Researcher: The target is a cupin domain-containing protein from Micrococcales: MLQATTIILEHTSIPPEQVVEGSPTTGLAVLVEGTPEIGVWEHTPGVSTDIEVDELHVVLAGDATLEIEGHETLYLVPGAIVRLTTGMRTTWTVRETLRKLYVA

The starting nanobody, numbered sequentially rather than by an antibody scheme, is: EVQLLESGGGEVQPGGSLRLSCAASGFNDDDDVLSWYRQAPGKQREWVSVILFLPITLYAESVKGRFTISRDNAKNTLYLQMSSLRAEDTAVYYCAKGEYGDITLEPAYWGQGTLVTVKP

Co-folded model of the target and the binder:
């Protein structure tokens, strides 16, 4: 049994060109390799941008706003489920460290 | 039409256990996202647990280690096994089903709820 809410994640900095505000970092652990890949991701407070890939996200903890170009703004709280597709341009505004399980 | 009906709620002493059931018509659930939520009096509804295909099971931190979500596809039934119940677990519990295909998989179908009361 994997413990997605408690696994320790090693954090790295976000590429500076993707950082809009603050000094957020991200952590990642791959839990199951394969198709689909399943892992845990987290983002500390701050604002960053990304270009997404196909994956399903389940928010485990935190508080954030997700903006997707061409789509209405999403408010992320625990239990929120979001499907992202390749090429979506996103902005993540994280107020409390956002932790999510992803399936890709 | 998908219909969801919760049962199994009731009164229980602190430290006690209950098993909630959610009977469903119209589950076809290899891709279903099935969840439990709860709403205490005067509070907003909050997420409790979700089960995804494979199965992947996830829990809110406040219930982790005490609650177990499961499903029985042959019976079209979702379960929530609750143990080590505390007064703060008192709420109306809802099962919910989301559908794939949208950016937000917010639950599209909700049951009517079943009341769990943990007595002081």
């Amino acid at each position: 049994m994997l413990q997605a809410t408690t696994i320790i994640l090693e954090h790295t900095s976000i590429p500076p060109e993707q950082v809009v505000e603050g000094s957020p970092t991200t952590g990642l652990a791959v839990l199951v390799e394969g198709t689909p890949e399943i892992g845990v991701w987290e983002h500390t407070p701050g604002v960053s941008t990304d270009i997404e890939v196909d994956e399903l996200h389940v928010v485990l903890a935190g508080d954030a706003t997700l903006e997707i170009e061409g789509h209405e703004t999403l408010y992320l709280v625990p239990g929120a489920i979001v499907r992202l597709t390749t090429g979506m341009r996103t902005t993540w505004t994280v107020r409390e460290t956002l932790r999510k399980l992803y399936v890709a | 039409e998908v219909q969801l009906l919760e049962s199994g709620g009731g009164e229980v002493q602190p430290g006690g256990s209950l098993r909630l059931s959610c009977a469903a018509s119209g589950f076809n659930d290899d891709d279903d996202v099935l969840s439990w939520y709860r709403q205490a009096p005067g509070k907003q509804r909050e997420w409790v647990s979700v089960i995804l295909f494979l199965p992947i099971t996830l829990y809110a931190e406040s219930v982790k280690g005490r609650f177990t979500i499961s499903r029985d596809n042959a019976k079209n039934t979702l379960y929530l096994q609750m143990s080590s119940l505390r007064a703060e677990d008192t709420a109306v519990y809802y099962c919910a089903k989301g559908e794939y295909g949208d950016i937000t998989l917010e639950p599209a179908y909700w049951g009517q709820g079943t009341l769990v009361t943990v007595k002081p």

Modeller: All structures and effects on binding described here are computed, not measured.

Researcher: How does I56M+L58I+D102W, spanning the binder's CDR2 and CDR3, fare?

Modeller: It is a poorer predicted binder than the starting design, which remains the current lead. Originally, binder I56 rests against target I38 and L101, binder L58 against target V58, L60 and L101, and D102 grazes target R83. The candidate cannot be placed reliably, and no single substitution can be blamed.

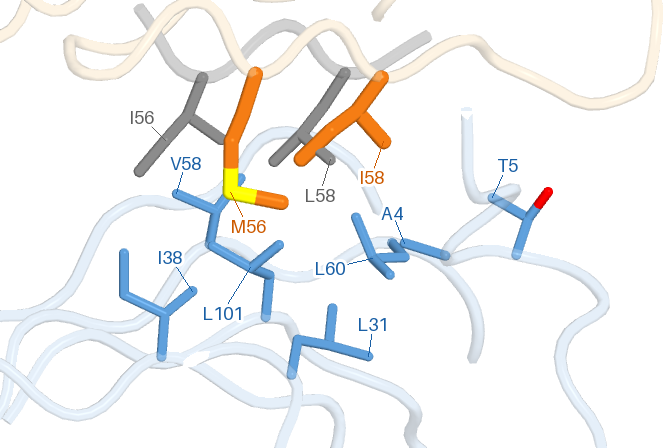
L58I and I56M near target I38, V58, L60 and L101, with old side chains gray, new ones orange and target residues blue. Here and below, any dashes link polar atoms that lie close in one sampled model; the text counts only contacts that most of the models share.

Researcher: What about I103P in CDR3?

Modeller: That is predicted to be harmful. Binder I103 contacts target H71 and M88, and its backbone hydrogen-bonds to that of target R83. Proline lacks an amide hydrogen and restricts the backbone, so it may disrupt this pairing, though its own contacts are uncertain.

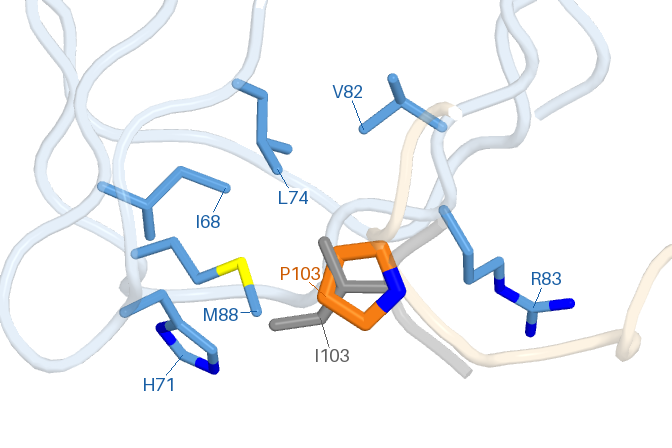
I103P beside target H71, R83 and M88.

Researcher: And L52E in CDR2?

Modeller: This gives a poorer predicted binder, with no dependable pose. Binder L52 only brushes target L56 and V58, but a charge beside those hydrophobic side chains is probably costly.

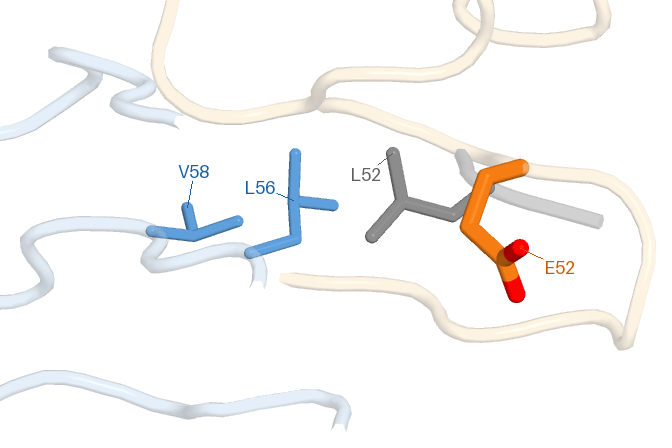
L52E overlaid on the earlier pose, near target L56 and V58.

Researcher: What does L105A do in CDR3?

Modeller: It is predicted to be harmful. Binder L105 lies against target L56 and I81 and pairs with the I81 backbone. Alanine could keep that hydrogen bond but offers much less hydrophobic surface, a plausible reason why the candidate finds no clear placement.

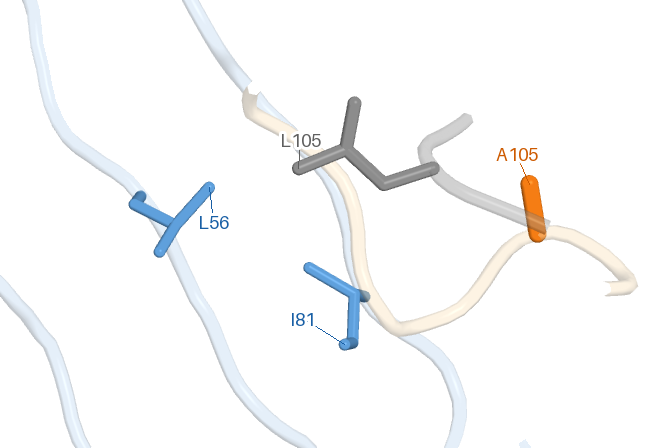
L105A overlaid on the earlier pose, near target L56 and I81.

Researcher: How about Y100H, in the same loop?

Modeller: The candidate is a poorer predicted binder. Binder Y100 leans on target L56 and R83. Histidine's smaller, polar ring may cover them less well, although its position is unresolved.

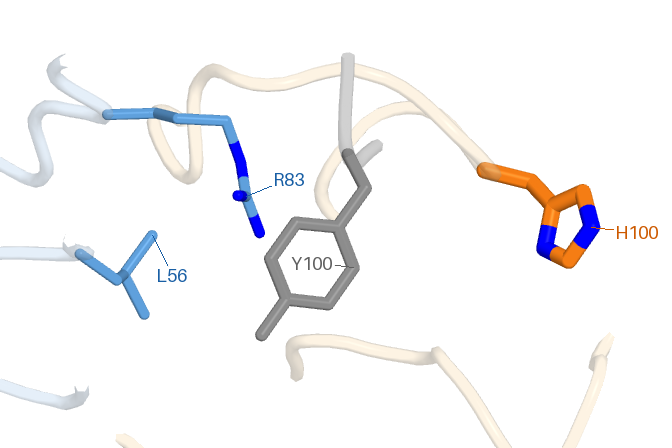
Y100H overlaid on the earlier pose, beside target L56 and R83.

Researcher: What happens with L58F+I103L+T104S?

Modeller: Together they are predicted to be harmful. Phenylalanine adds bulk where binder L58 meets target V58, L60 and L101. Leucine shifts the branching of the side chain by target H71 and M88, and serine removes a methyl from T104, which skims target L74 and I81. Without a trustworthy pose, the cause stays open.

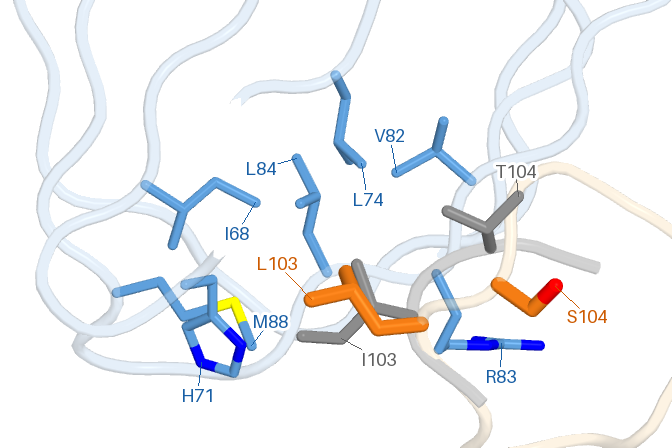
I103L and T104S near target H71, L74, R83 and M88.

Researcher: And G101Q in CDR3?

Modeller: It is predicted to be harmless, leaving binding about the same, and is not carried forward. Both glycine and glutamine only graze target R83, so the added side chain seems to contribute little. Binder L105 also loses its contact with target L56.

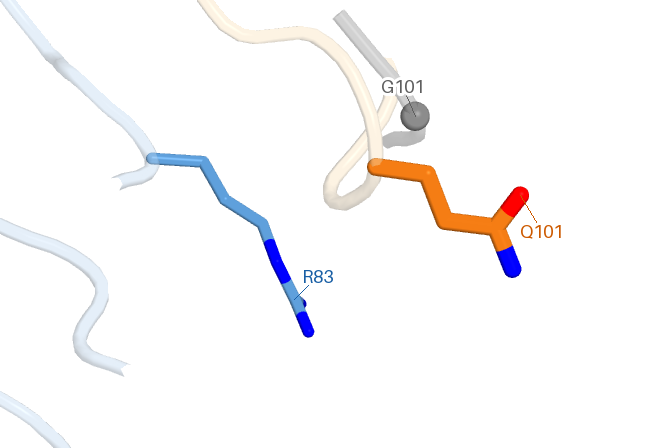
G101Q beside target R83.

Researcher: What comes of Y100V+G101P+I103N?

Modeller: A poorer predicted binder, with no reliable placement. The binder loses its ring by target L56 and R83, gains a rigid proline, and turns polar where it met target H71 and M88. Any of these could contribute.

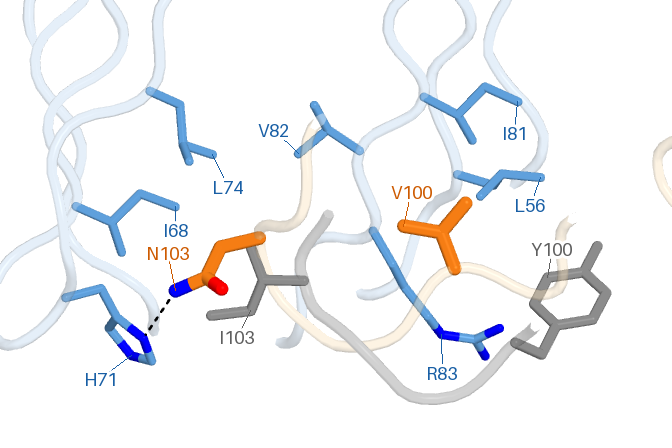
I103N and Y100V near target L56, H71, L74 and R83.

Researcher: How does Y100W fare?

Modeller: It is a far better predicted binder and becomes the current lead. Tryptophan keeps tyrosine's contacts with target L56 and R83 and also reaches I81 and V82. Its broader ring probably covers these largely hydrophobic strands more fully. Elsewhere, binder D102 gains a hydrogen bond to target H71, and I103 reaches target L74. Binder I56 loosens from target I38 and L101, and framework K64 loses its hydrogen bond to target T5.

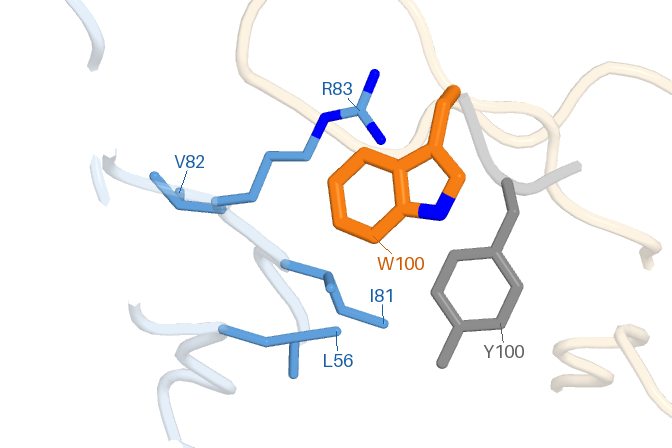
Y100W by target L56, I81, V82 and R83, with the old binder overlaid on the new pose.

Researcher: From there, what about W100Y+D102G+I103L?

Modeller: That is predicted to be very harmful. Tyrosine contacts and hydrogen-bonds to target R83 but gives up L56, I81 and V82, while glycine loses the bond to target H71. Leucine retains isoleucine's contacts. The losses at 100 and 102 are likely causes, but their effects are not separated.

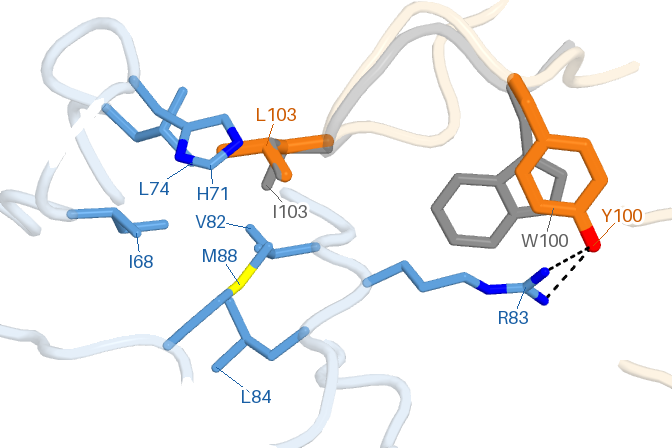
I103L and W100Y near target H71, L74, V82 and R83.

Researcher: And I103V alone?

Modeller: It is predicted to be helpful, and joins W100 in the current lead. Valine keeps the packing against target H71 and L74 and the backbone bond to R83, while dropping I68 and M88. Its compact, beta-branched shape may suit strand pairing, though the contacts alone do not explain the gain.

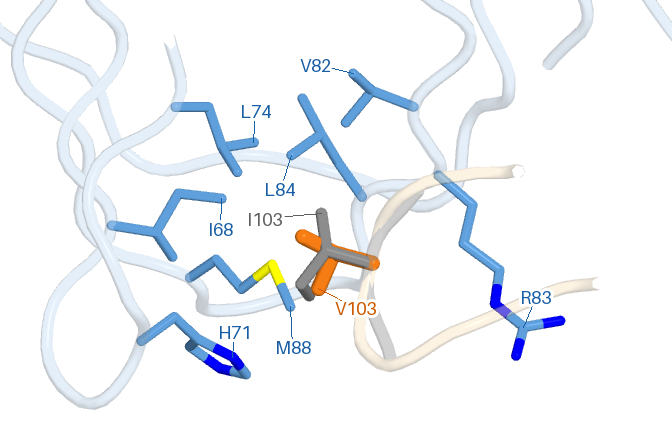
I103V among target I68, H71, L74, R83 and M88.

Researcher: What does V50Y+I56F+L105Y do, across CDR2 and CDR3?

Modeller: It makes a poorer predicted binder. Where binder V50 skimmed target V58 and I81, tyrosine packs against both and G79, and hydrogen-bonds to the G79 backbone. Binder F56 settles on target I38, which isoleucine only brushed, and Y105 keeps leucine's packing and backbone bond with target I81. These richer contacts leave the decline unexplained.

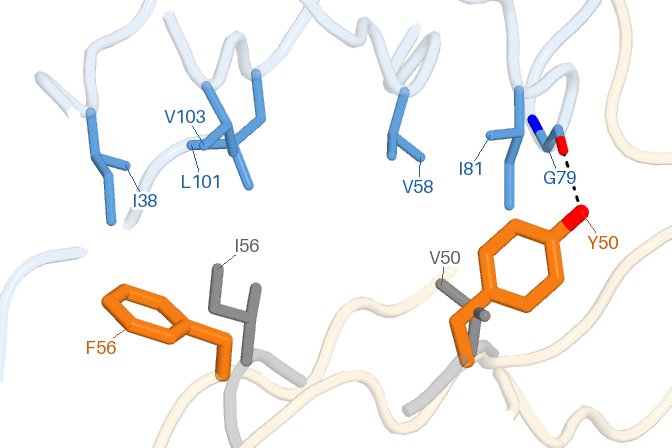
V50Y and I56F near target I38, V58, G79 and I81.

Researcher: How about L58M in CDR2?

Modeller: This substitution is predicted to be very harmful, although methionine meets the same target residues, V58, L60 and L101. Binder F53 loses target V103, while other contacts appear, including the bond from binder K64 to target T5. Ordering a more flexible side chain may carry a cost, but the size of the drop has no clear explanation.

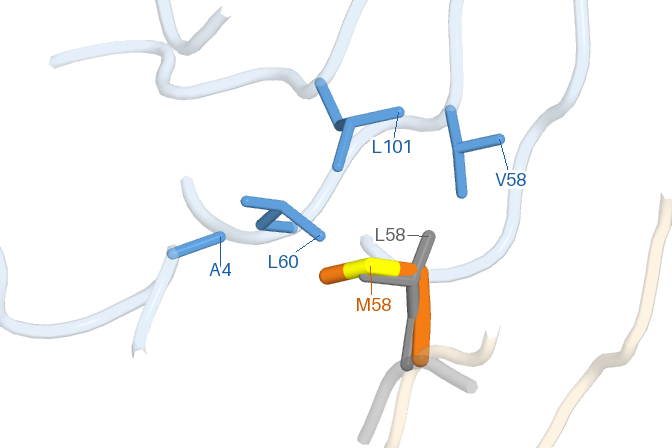
L58M beside target V58, L60 and L101.

Researcher: And I56L+W100L+G101R?

Modeller: The candidate is a far poorer predicted binder and has no credible pose. Binder I56 and G101 touched the target only lightly, whereas W100 lay against target L56, V82 and R83. Losing that ring may matter, as may putting a positive charge near target R83.

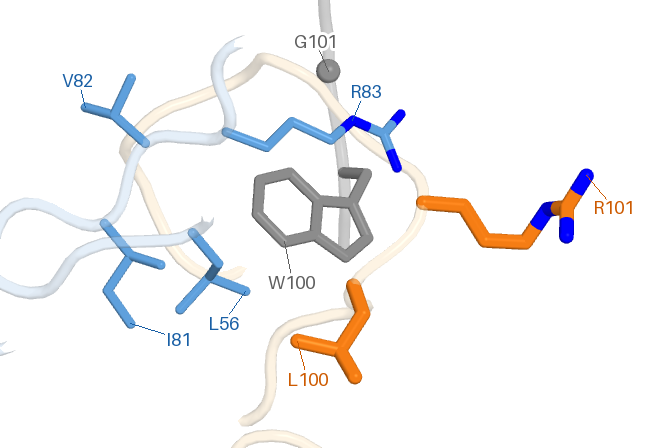
W100L and G101R overlaid on the earlier pose, near target L56, V82 and R83.

Researcher: What is the effect of D102Y in CDR3?

Modeller: It is predicted to be strongly harmful. Like aspartate, tyrosine hydrogen-bonds to target H71, and it adds packing against H71 and M88, while binder V103 reaches target I68. The contacts do not account for the result. Aspartate's small size or negative charge may suit this spot near target R83.

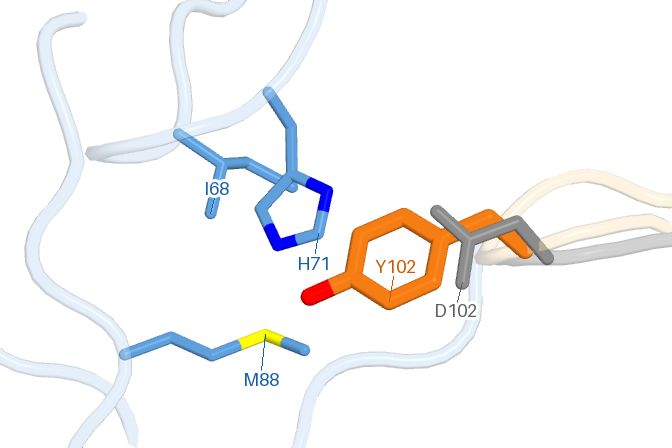
D102Y beside target I68, H71 and M88.

Researcher: What about L54Y+Y59R+W100N?

Modeller: This is a much poorer predicted binder, whose placement is uncertain. In CDR2, L54 only grazed target I38, and Y59 target T5. Trading the well-packed W100 for a small polar residue is the likelier cause, but it is not isolated here.

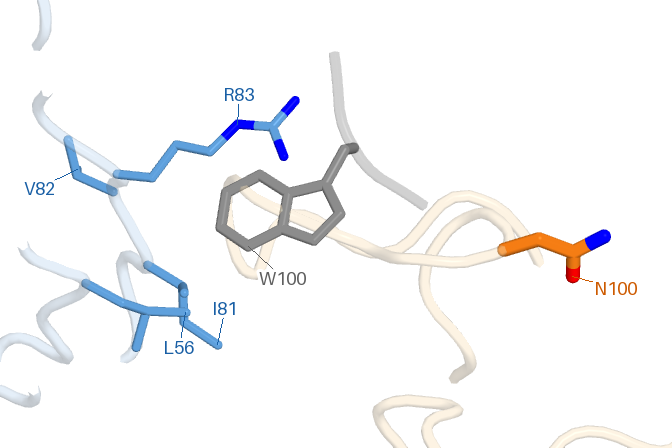
W100N overlaid on the earlier pose, near target L56, I81, V82 and R83.

Researcher: And W100Q by itself?

Modeller: It is predicted to be very harmful, and no convincing pose emerges. Glutamine's flexible, polar side chain presumably cannot replace a broad ring against target L56, V82 and R83.

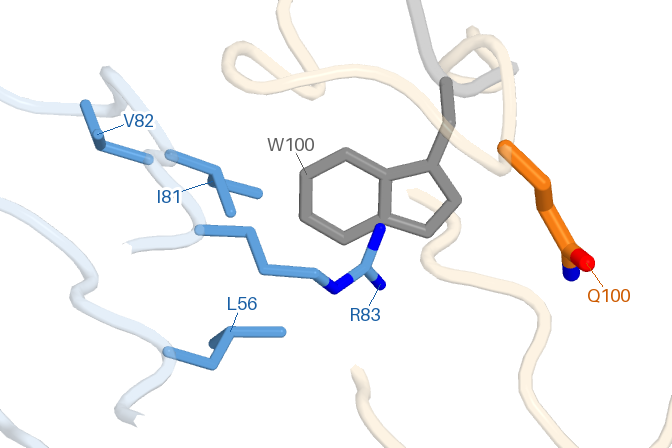
W100Q overlaid on the earlier pose, near target L56, I81, V82 and R83.

Researcher: How does L58S fare?

Modeller: Serine makes a poorer predicted binder. It scarcely reaches target V58 and L60 and misses L101, all of which leucine packed against. It is probably too small and polar for this patch.

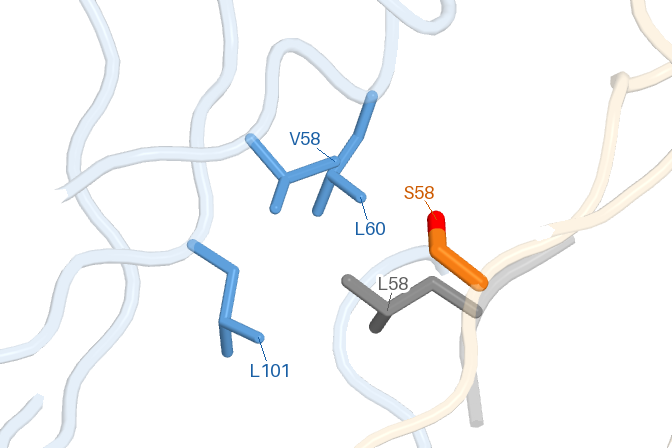
L58S beside target V58, L60 and L101.

Researcher: What happens with L58V+T104A+A108T?

Modeller: The combination is predicted to be helpful and becomes the current lead. Binder V58 keeps contact with target V58 but gives up L60 and L101. In CDR3, A104 rests on target L74 as threonine did, and position 108 has no steady contact before or after. Framework W47 gains target V58, binder D102 packs against target H71, and binder V103 reaches target V82. Smaller side chains may let their neighbours settle closer, but no substitution can take the credit alone.

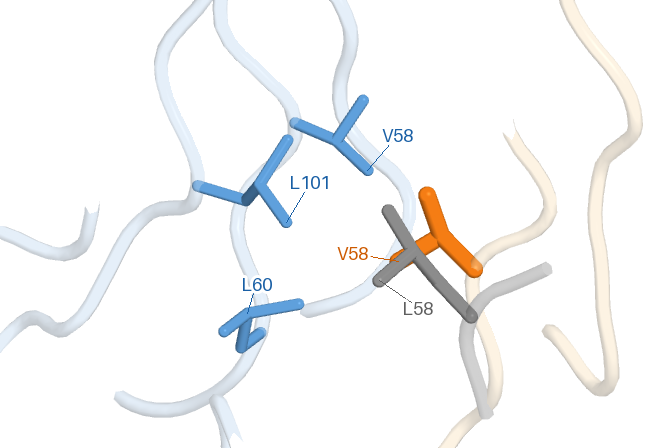
L58V beside target V58, L60 and L101.

Researcher: Which design is best overall?

Modeller: The one carrying L58V+Y100W+I103V+T104A+A108T. It is a far better predicted binder than the start, with moderate confidence in its modelled interface: EVQLLESGGGEVQPGGSLRLSCAASGFNDDDDVLSWYRQAPGKQREWVSVILFLPITVYAESVKGRFTISRDNAKNTLYLQMSSLRAEDTAVYYCAKGEWGDVALEPTYWGQGTLVTVKP

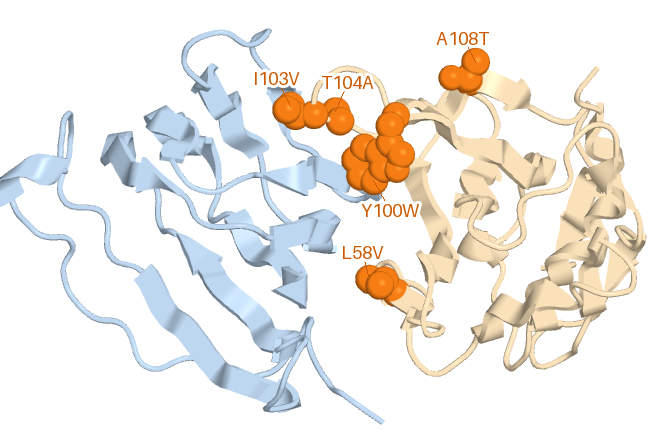
The whole final complex, with the target pale blue, the binder pale orange and side chains that differ from the start as orange spheres.

Researcher: What does this target want from a binder?

Modeller: The predictions favor a CDR3 that pairs with the target's strand, through backbone bonds from binder 103 to target R83 and binder 105 to target I81. The clearest side-chain preference is tryptophan at 100, covering target L56, I81, V82 and R83. Alongside it, they favor aspartate at 102 by target H71, compact valine at 103 against target H71, L74 and V82, and leucine at 105 on target I81.

Outside that loop, binder W47 covers target V58, P78 and G79, binder I56 meets target I38, and position 58 does best with a branched hydrophobic residue, leucine or, in the final combination, valine. The predictions argue against glutamate at binder 52, methionine or serine at 58, smaller or polar residues at 100, tyrosine at 102, proline at 103 and alanine at 105. Extra bulk can add contacts and still weaken predicted binding.